# Nanobody replacements against a DUF3006 protein

The surface this nanobody covers on the DUF3006 domain-containing protein of Clostridium thermobutyricum has two main parts: a patch of strands and loops mixing hydrophobic and charged side chains, and a helix with an exposed nonpolar face. All structures and binding effects here are predictions from computed models, not measurements.

Target sequence: MIEKNRDLYIMDRKEKDTFILENKYGKFIEVNSKFVFDNIKEGDVLAKINGRYYLDKAETENRRKIIENSVEGMWVDE

Starting nanobody: DVQLQESGGGSVQAGGSLTLSCTASGLDSPIVLRGWYRQAPGKERELIATIFGGGSKKYKDSVQGRFIITRDNTGDNTKSTVTLQMNRLKPEDTAVYYCNTILLPGGRTTWGQGTRVTVSS

Here is the predicted structure of the unmutated complex.
Amino acid sequence: MIEKNRDLYIMDRKEKDTFILENKYGKFIEVNSKFVFDNIKEGDVLAKINGRYYLDKAETENRRKIIENSVEGMWVDE
Amino acid sequence: DVQLQESGGGSVQAGGSLTLSCTASGLDSPIVLRGWYRQAPGKERELIATIFGGGSKKYKDSVQGRFIITRDNTGDNTKSTVTLQMNRLKPEDTAVYYCNTILLPGGRTTWGQGTRVTVSS
Repeated sequence: MIEKNRDLYIMDRKEKDTFILENKYGKFIEVNSKFVFDNIKEGDVLAKINGRYYLDKAETENRRKIIENSVEGMWVDE
Repeated sequence: DVQLQESGGGSVQAGGSLTLSCTASGLDSPIVLRGWYRQAPGKERELIATIFGGGSKKYKDSVQGRFIITRDNTGDNTKSTVTLQMNRLKPEDTAVYYCNTILLPGGRTTWGQGTRVTVSS
């Protein structure tokens, strides 16, 4: 089975009626909230389908696990 | 394929500063994290600084307050560069420094070749 190429974004923050998303180049884009579906929180991974953005639960959980595994233990936030 | 190019290593006296750069190209998915590791002679490679896709940062205790990881938000849309500003360097900071990138989906990891930093007393 060939895995479909997903158009993924990471939610950075919401400002009024605008979501600030990070694209694959690490650059921020602005998306009007009317095109963003589901209850989206900071750090969630979104999939863009036909101009609309939806929560990607699987990749959101994968990202959380990667971060937790990478920083387990002796870290100081800044 | 994602490729990483490190630069900025060299020799400096204790108390000095160096800036390392790591440029990722060939990106095809959002970056989960960018990390700086180091490996001193006779020791295991250790993670010392991380910047996440959302911009938050974490540091190992031994470098916190002296090292600053930053992400370049300007420049070429097809590349992603992070820097590590290393201040108040100590002889124990002597190591080969590596950057890595972890991407979605599935956490694909790419490593740089490493750049040597030598801090003399």

Numbering is sequential along each chain, not by an antibody scheme. Initially, the binder's CDR1 sets P30 against target L8, I10 and K24, and V32 against helix residues R63, I66 and I67. Binder F52 in CDR2 and I102 and P105 in CDR3 also meet the helix, while L47, K58 and K60 reach target W75.

## Variant 1: P30Y and K57Q

Applied to the starting baseline, P30Y with K57Q is predicted to be binding-neutral. The tyrosine keeps target I10 and K24, trades L8 for E22 and N23, and hydrogen-bonds to E22. In CDR2, Q57 drops a marginal contact with target E78. Packing on target Y25 and V45 is lost elsewhere, perhaps offsetting the new bond. Neither replacement is kept.

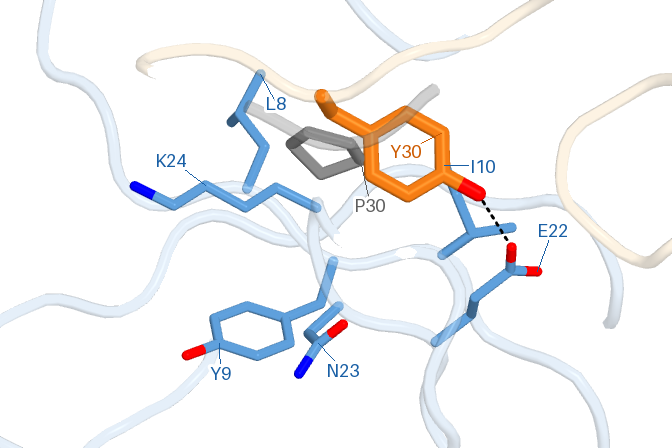
P30Y beside target L8, I10, E22 and K24, with the old side chain gray, the new one orange and target residues blue. Each close-up shows one of several predicted models, with close polar atoms joined by dashes; the discussion ignores those that don't recur across predictions.

## Variant 2: L33P and G53S

In models of the complex, the L33P and G53S variant binds less favorably than the baseline. Binder L33 in CDR1 originally grazes target I66 and S70, and G53 in CDR2 grazes E22 and R63. The variant cannot be placed reliably, so there are no new contacts to interpret. Adding proline or removing glycine could strain these loops.

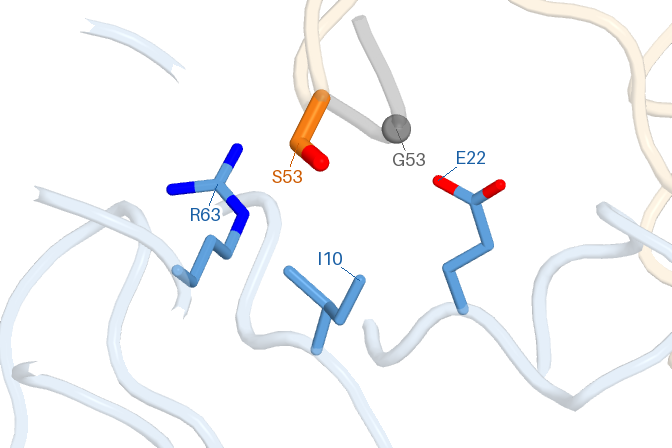
G53S overlaid on the earlier pose, near target I10, E22 and R63.

## Variant 3: P30V

Comparing P30V with the baseline, the predicted advantage goes to the variant. Valine keeps the strand residues L8 and I10 but stops packing on target K24, and binder L47, K58 and K60 release target W75. A branched aliphatic group plausibly suits the hydrophobic pair, though the contacts alone do not explain the gain. This becomes the baseline.

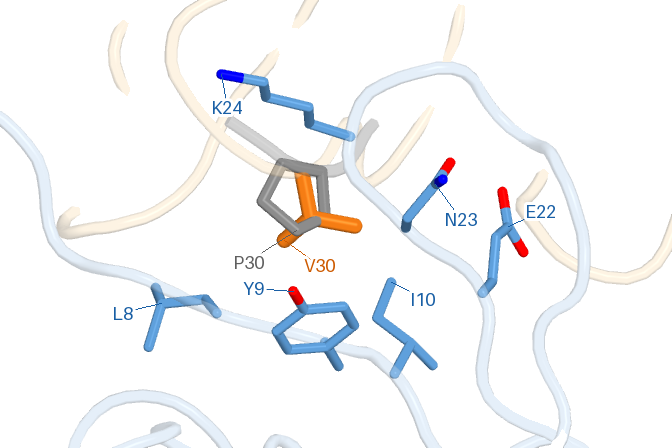
P30V with target L8, I10 and K24.

## Variant 4: L27G, F52W and P105Y

Introduced together, L27G, F52W and P105Y are a setback for predicted binding. Glycine removes the CDR1 side chain that lay against target Y25. The larger W52 keeps target I67 but exchanges V71 for G43 and R63, and Y105 only skims target L8 and E59, where proline packed. The binder also sits differently, so blame cannot be assigned to one replacement.

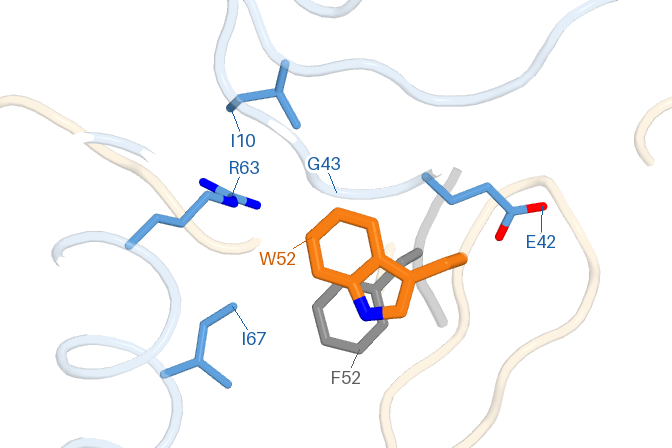
F52W near target G43, R63 and I67, with the old binder overlaid on the new pose.

## Variant 5: D28N, L33P and G106Y

The prediction for D28N, L33P and G106Y is probably a worse binder. In CDR1, N28 leaves the vicinity of target N5 and K24 to pack on F28 and make a backbone hydrogen bond to R13. P33 just brushes target I67. In CDR3, Y106 lies on target I10 and K24, losing glycine's backbone hydrogen bond to E59. These contacts belong to a different pose, so they do not simply add to the old interface.

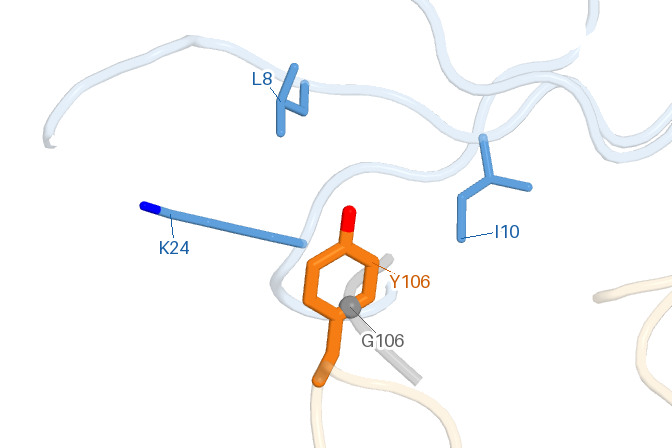
G106Y near target L8, I10 and K24, with the old binder overlaid on the new pose.

## Variant 6: F52Y and P105E

Applied to the baseline, F52Y with P105E is predicted to favor binding. Y52 stays on target I67 but leaves V71. E105 gives up proline's packing on target L8 and E59 and only approaches K4. The pose shifts: binder L47 gains target V71 and W75, T50 gains W75, and I102 loses its packing on I66.

Tyrosine preserves the ring while adding a polar tip, and the extra nonpolar contact nearby may explain the gain. Both replacements join V30 in the baseline.

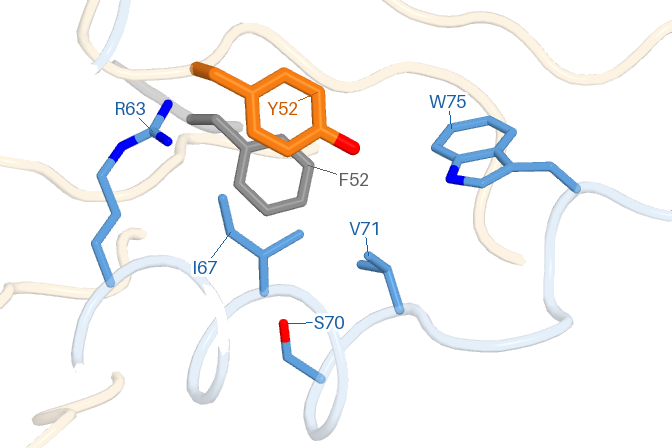
F52Y with target R63, I67, V71 and W75.

## Variant 7: L103I and G107D

Modelled with the target, the L103I and G107D variant binds far less favorably than the baseline. Both CDR3 positions lose their light touch on target I66. Binder V30 gains target Y9, while T50 loses W75. Such small changes hardly explain so large a drop; altered loop shape is one possibility.

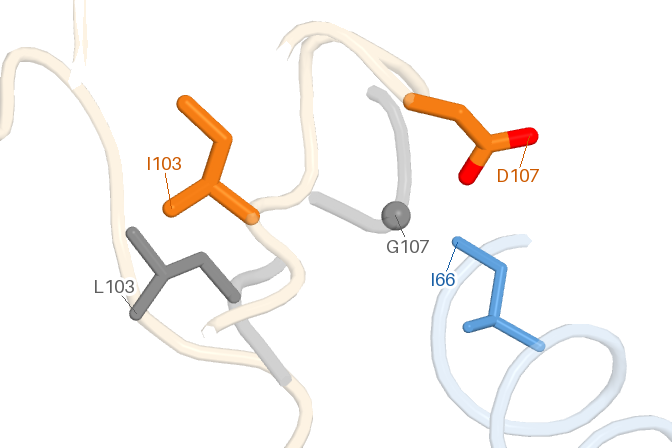
L103I and G107D near target I66.

## Variant 8: V30P, L33W and G54L

Between the V30P, L33W and G54L variant and the baseline, predicted binding favors the baseline. P30 keeps valine's partners, W33 presses on target S70, and L54 in CDR2 packs on target E42 and G43, where glycine offered little. Binder L27 gains backbone hydrogen bonds, but L47 leaves target V71, R71 loses its salt bridge with D12, and K79 loses its backbone bond to K27. The added bulk may disturb those contacts.

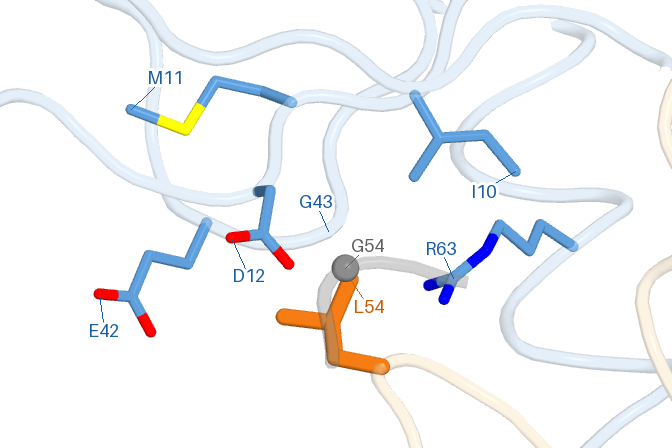
G54L with target D12, E42 and G43.

## Variant 9: V30T

Introduced alone, V30T sets predicted binding back. Threonine still packs on target I10 and K24, but replaces packing on L8 with a hydrogen bond to its backbone. Binder R71 also loses its salt bridge to target D12. Since threonine and valine have similar shapes, the bond may not repay the cost of putting a hydroxyl so close to this hydrophobic patch.

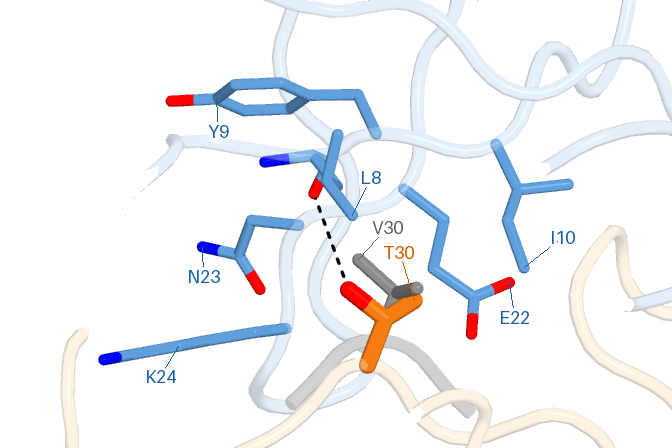
V30T with target L8, I10 and K24.

## Variant 10: S29F, L33T and I102F

With S29F, L33T and I102F, expect a far worse binder. In the baseline, S29 in CDR1 lightly touches target K24, while L33 and I102 skim the helix. No dependable pose emerges for the variant, so crowding by the two new rings is only a guess.

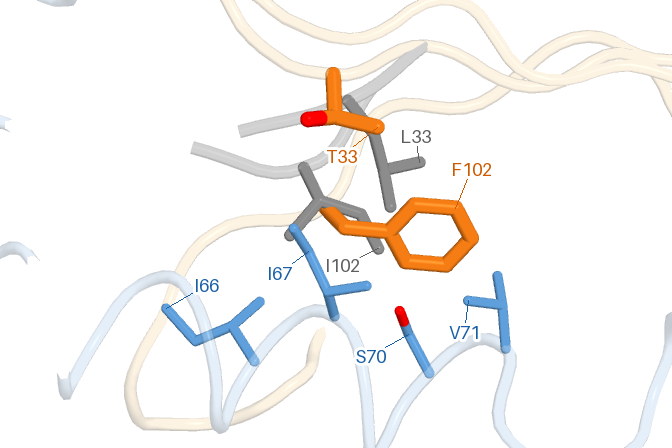
I102F and L33T overlaid on the earlier pose, beside target I66, I67, S70 and V71.

## Variant 11: L33W and Y52F

Applied to the baseline, L33W with Y52F is predicted to strongly disfavor binding. W33 turns a glancing contact into packing on target S70 and V71, with a hydrogen bond to S70, while binder L47 loses V71. F52 rests on target I67 just as tyrosine does, so the contacts show no obvious cost for removing the hydroxyl.

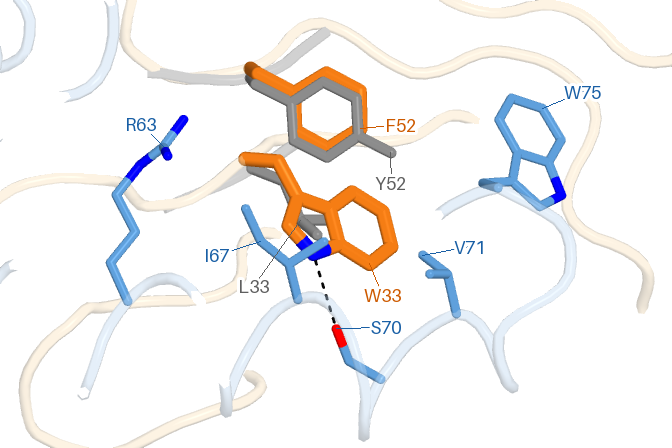
Y52F and L33W with target I67, S70 and V71.

## Variant 12: I31S, Y52A and G54T

In the modelled complex, the I31S, Y52A and G54T variant binds much less favorably than the baseline. Alanine scarcely reaches target I67, on which the ring packed. S31 in CDR1 and T54 make only faint contacts, like their predecessors. Binder L47 and T50 lose target W75, although T50 and K58 take over V71 from L47. Losing the ring is a plausible cause, but is not isolated.

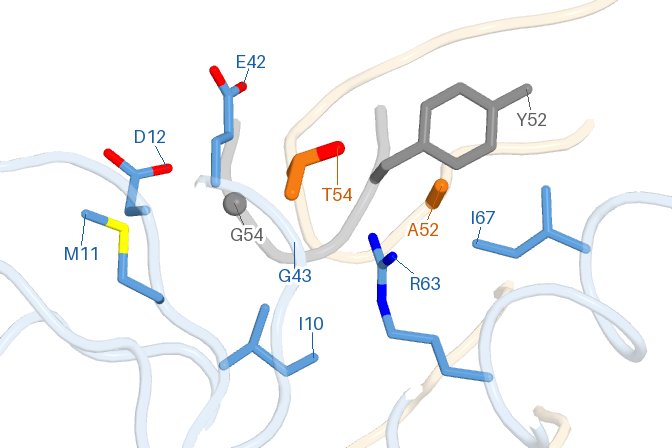
G54T and Y52A with target I10, E42, R63 and I67.

## Variant 13: I102Y, L103F and L104I

Against I102Y, L103F and L104I, the baseline holds a large predicted advantage. Y102 packs more closely on target I66, while F103 still only grazes it. I104 retains target V45 and E59, loses R63, and adds a backbone hydrogen bond to N62. The contacts do not account for the size of the penalty.

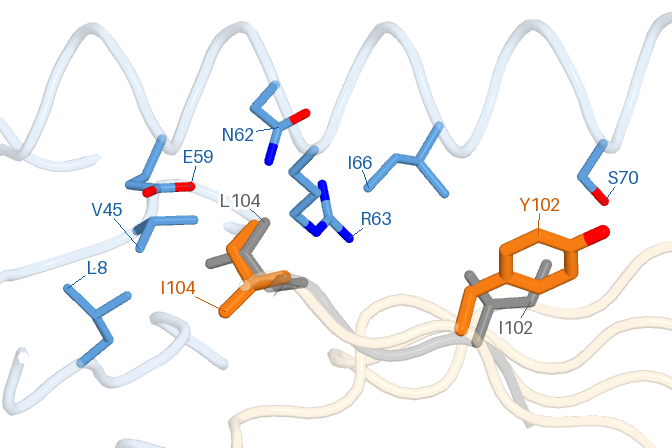
L104I and I102Y with target V45, E59, N62, R63 and I66.

## Variant 14: L33W

On its own, L33W is a setback for computed binding. Tryptophan packs on target I67, S70 and V71, which leucine only skims. Despite gains in CDR3, binder V32 loses target I67, L47 loses V71 and T50 loses W75, suggesting that the indole competes with its neighbors. Variant 11 adds Y52F and falls further, which supports tyrosine at 52, at least alongside W33.

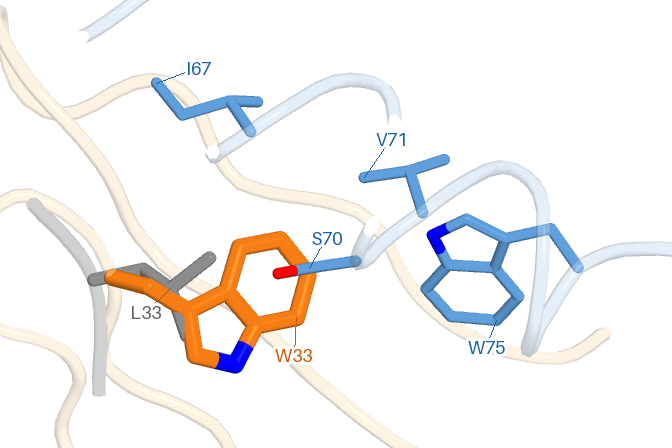
L33W with target I67, S70, V71 and W75.

## Variant 15: V30P

The prediction for V30P is probably a neutral change. Proline covers target L8, I10 and K24 as valine does, though binder K79 loses its backbone hydrogen bond to target K27. Valine's earlier advantage therefore seems to depend on the surrounding sequence or pose. The baseline keeps V30.

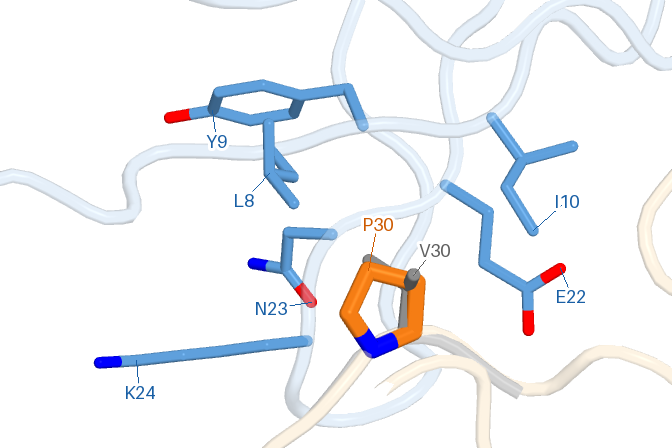
V30P with target L8, I10 and K24.

## Variant 16: V30P, G54L and T109E

Applied to the baseline, V30P, G54L and T109E favor predicted binding. L54 packs on target D12 and E42, which glycine barely reaches, presumably using the carbon portions of those acidic residues. P30 holds target L8 and K24 but drops I10, and CDR3 position 109 has no stable contact before or after. Binder G26 and L27 gain backbone hydrogen bonds to target Y25 and K24, while L47 loses V71 and W75 and R71 loses its bridge to D12.

All three replacements are kept. V30P alone is neutral, which points toward G54L, though T109E may contribute. Variant 8 shares P30 and L54, so W33 may be its liability.

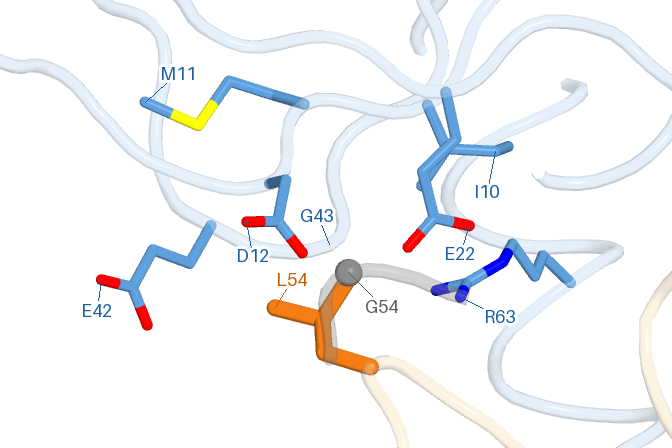
G54L with target D12, E22, E42 and R63.

## What this target wants from a binder

The best design is variant 16, which differs from the start by F52Y, G54L, P105E and T109E. It is predicted to bind far better, with a confidently modelled interface.

Final sequence: DVQLQESGGGSVQAGGSLTLSCTASGLDSPIVLRGWYRQAPGKERELIATIYGLGSKKYKDSVQGRFIITRDNTGDNTKSTVTLQMNRLKPEDTAVYYCNTILLEGGRETWGQGTRVTVSS

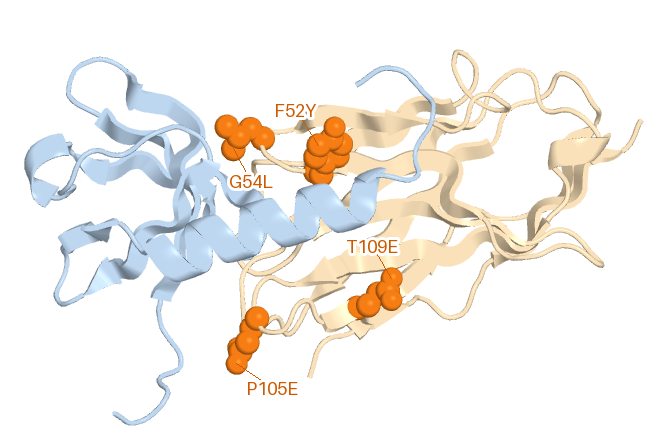
The final complex, with the target pale blue, the binder pale orange and side chains that differ from the start as orange spheres.

Along the target helix, the predictions favor moderately sized hydrophobic groups and an aromatic ring: binder V32 on R63, I66 and I67, L33 on S70, Y52 on I67 and V71, and L104 on E59, N62, R63 and nearby V45. Binder L47 and T50 cover target M74 just beyond it.

On the strands and loops, they favor compact, nonpolar proline or valine at binder position 30 and probably leucine at 54. CDR1 and framework residues 73 to 79 supply backbone hydrogen bonds around target N23 to F28, while binder R71 and D72 form salt bridges with target E22 and K27. The glutamates at 105 and 109 arrive with other replacements, so their own value is unresolved.

The predictions argue against threonine at 30 and tryptophan at 33. With less certainty, because the replacements come in groups, they also discourage proline at 33, alanine or tryptophan at 52, and aromatics at 102 and 103. A larger side chain often gains contacts here while its neighbors lose theirs, so judge each replacement by the whole interface.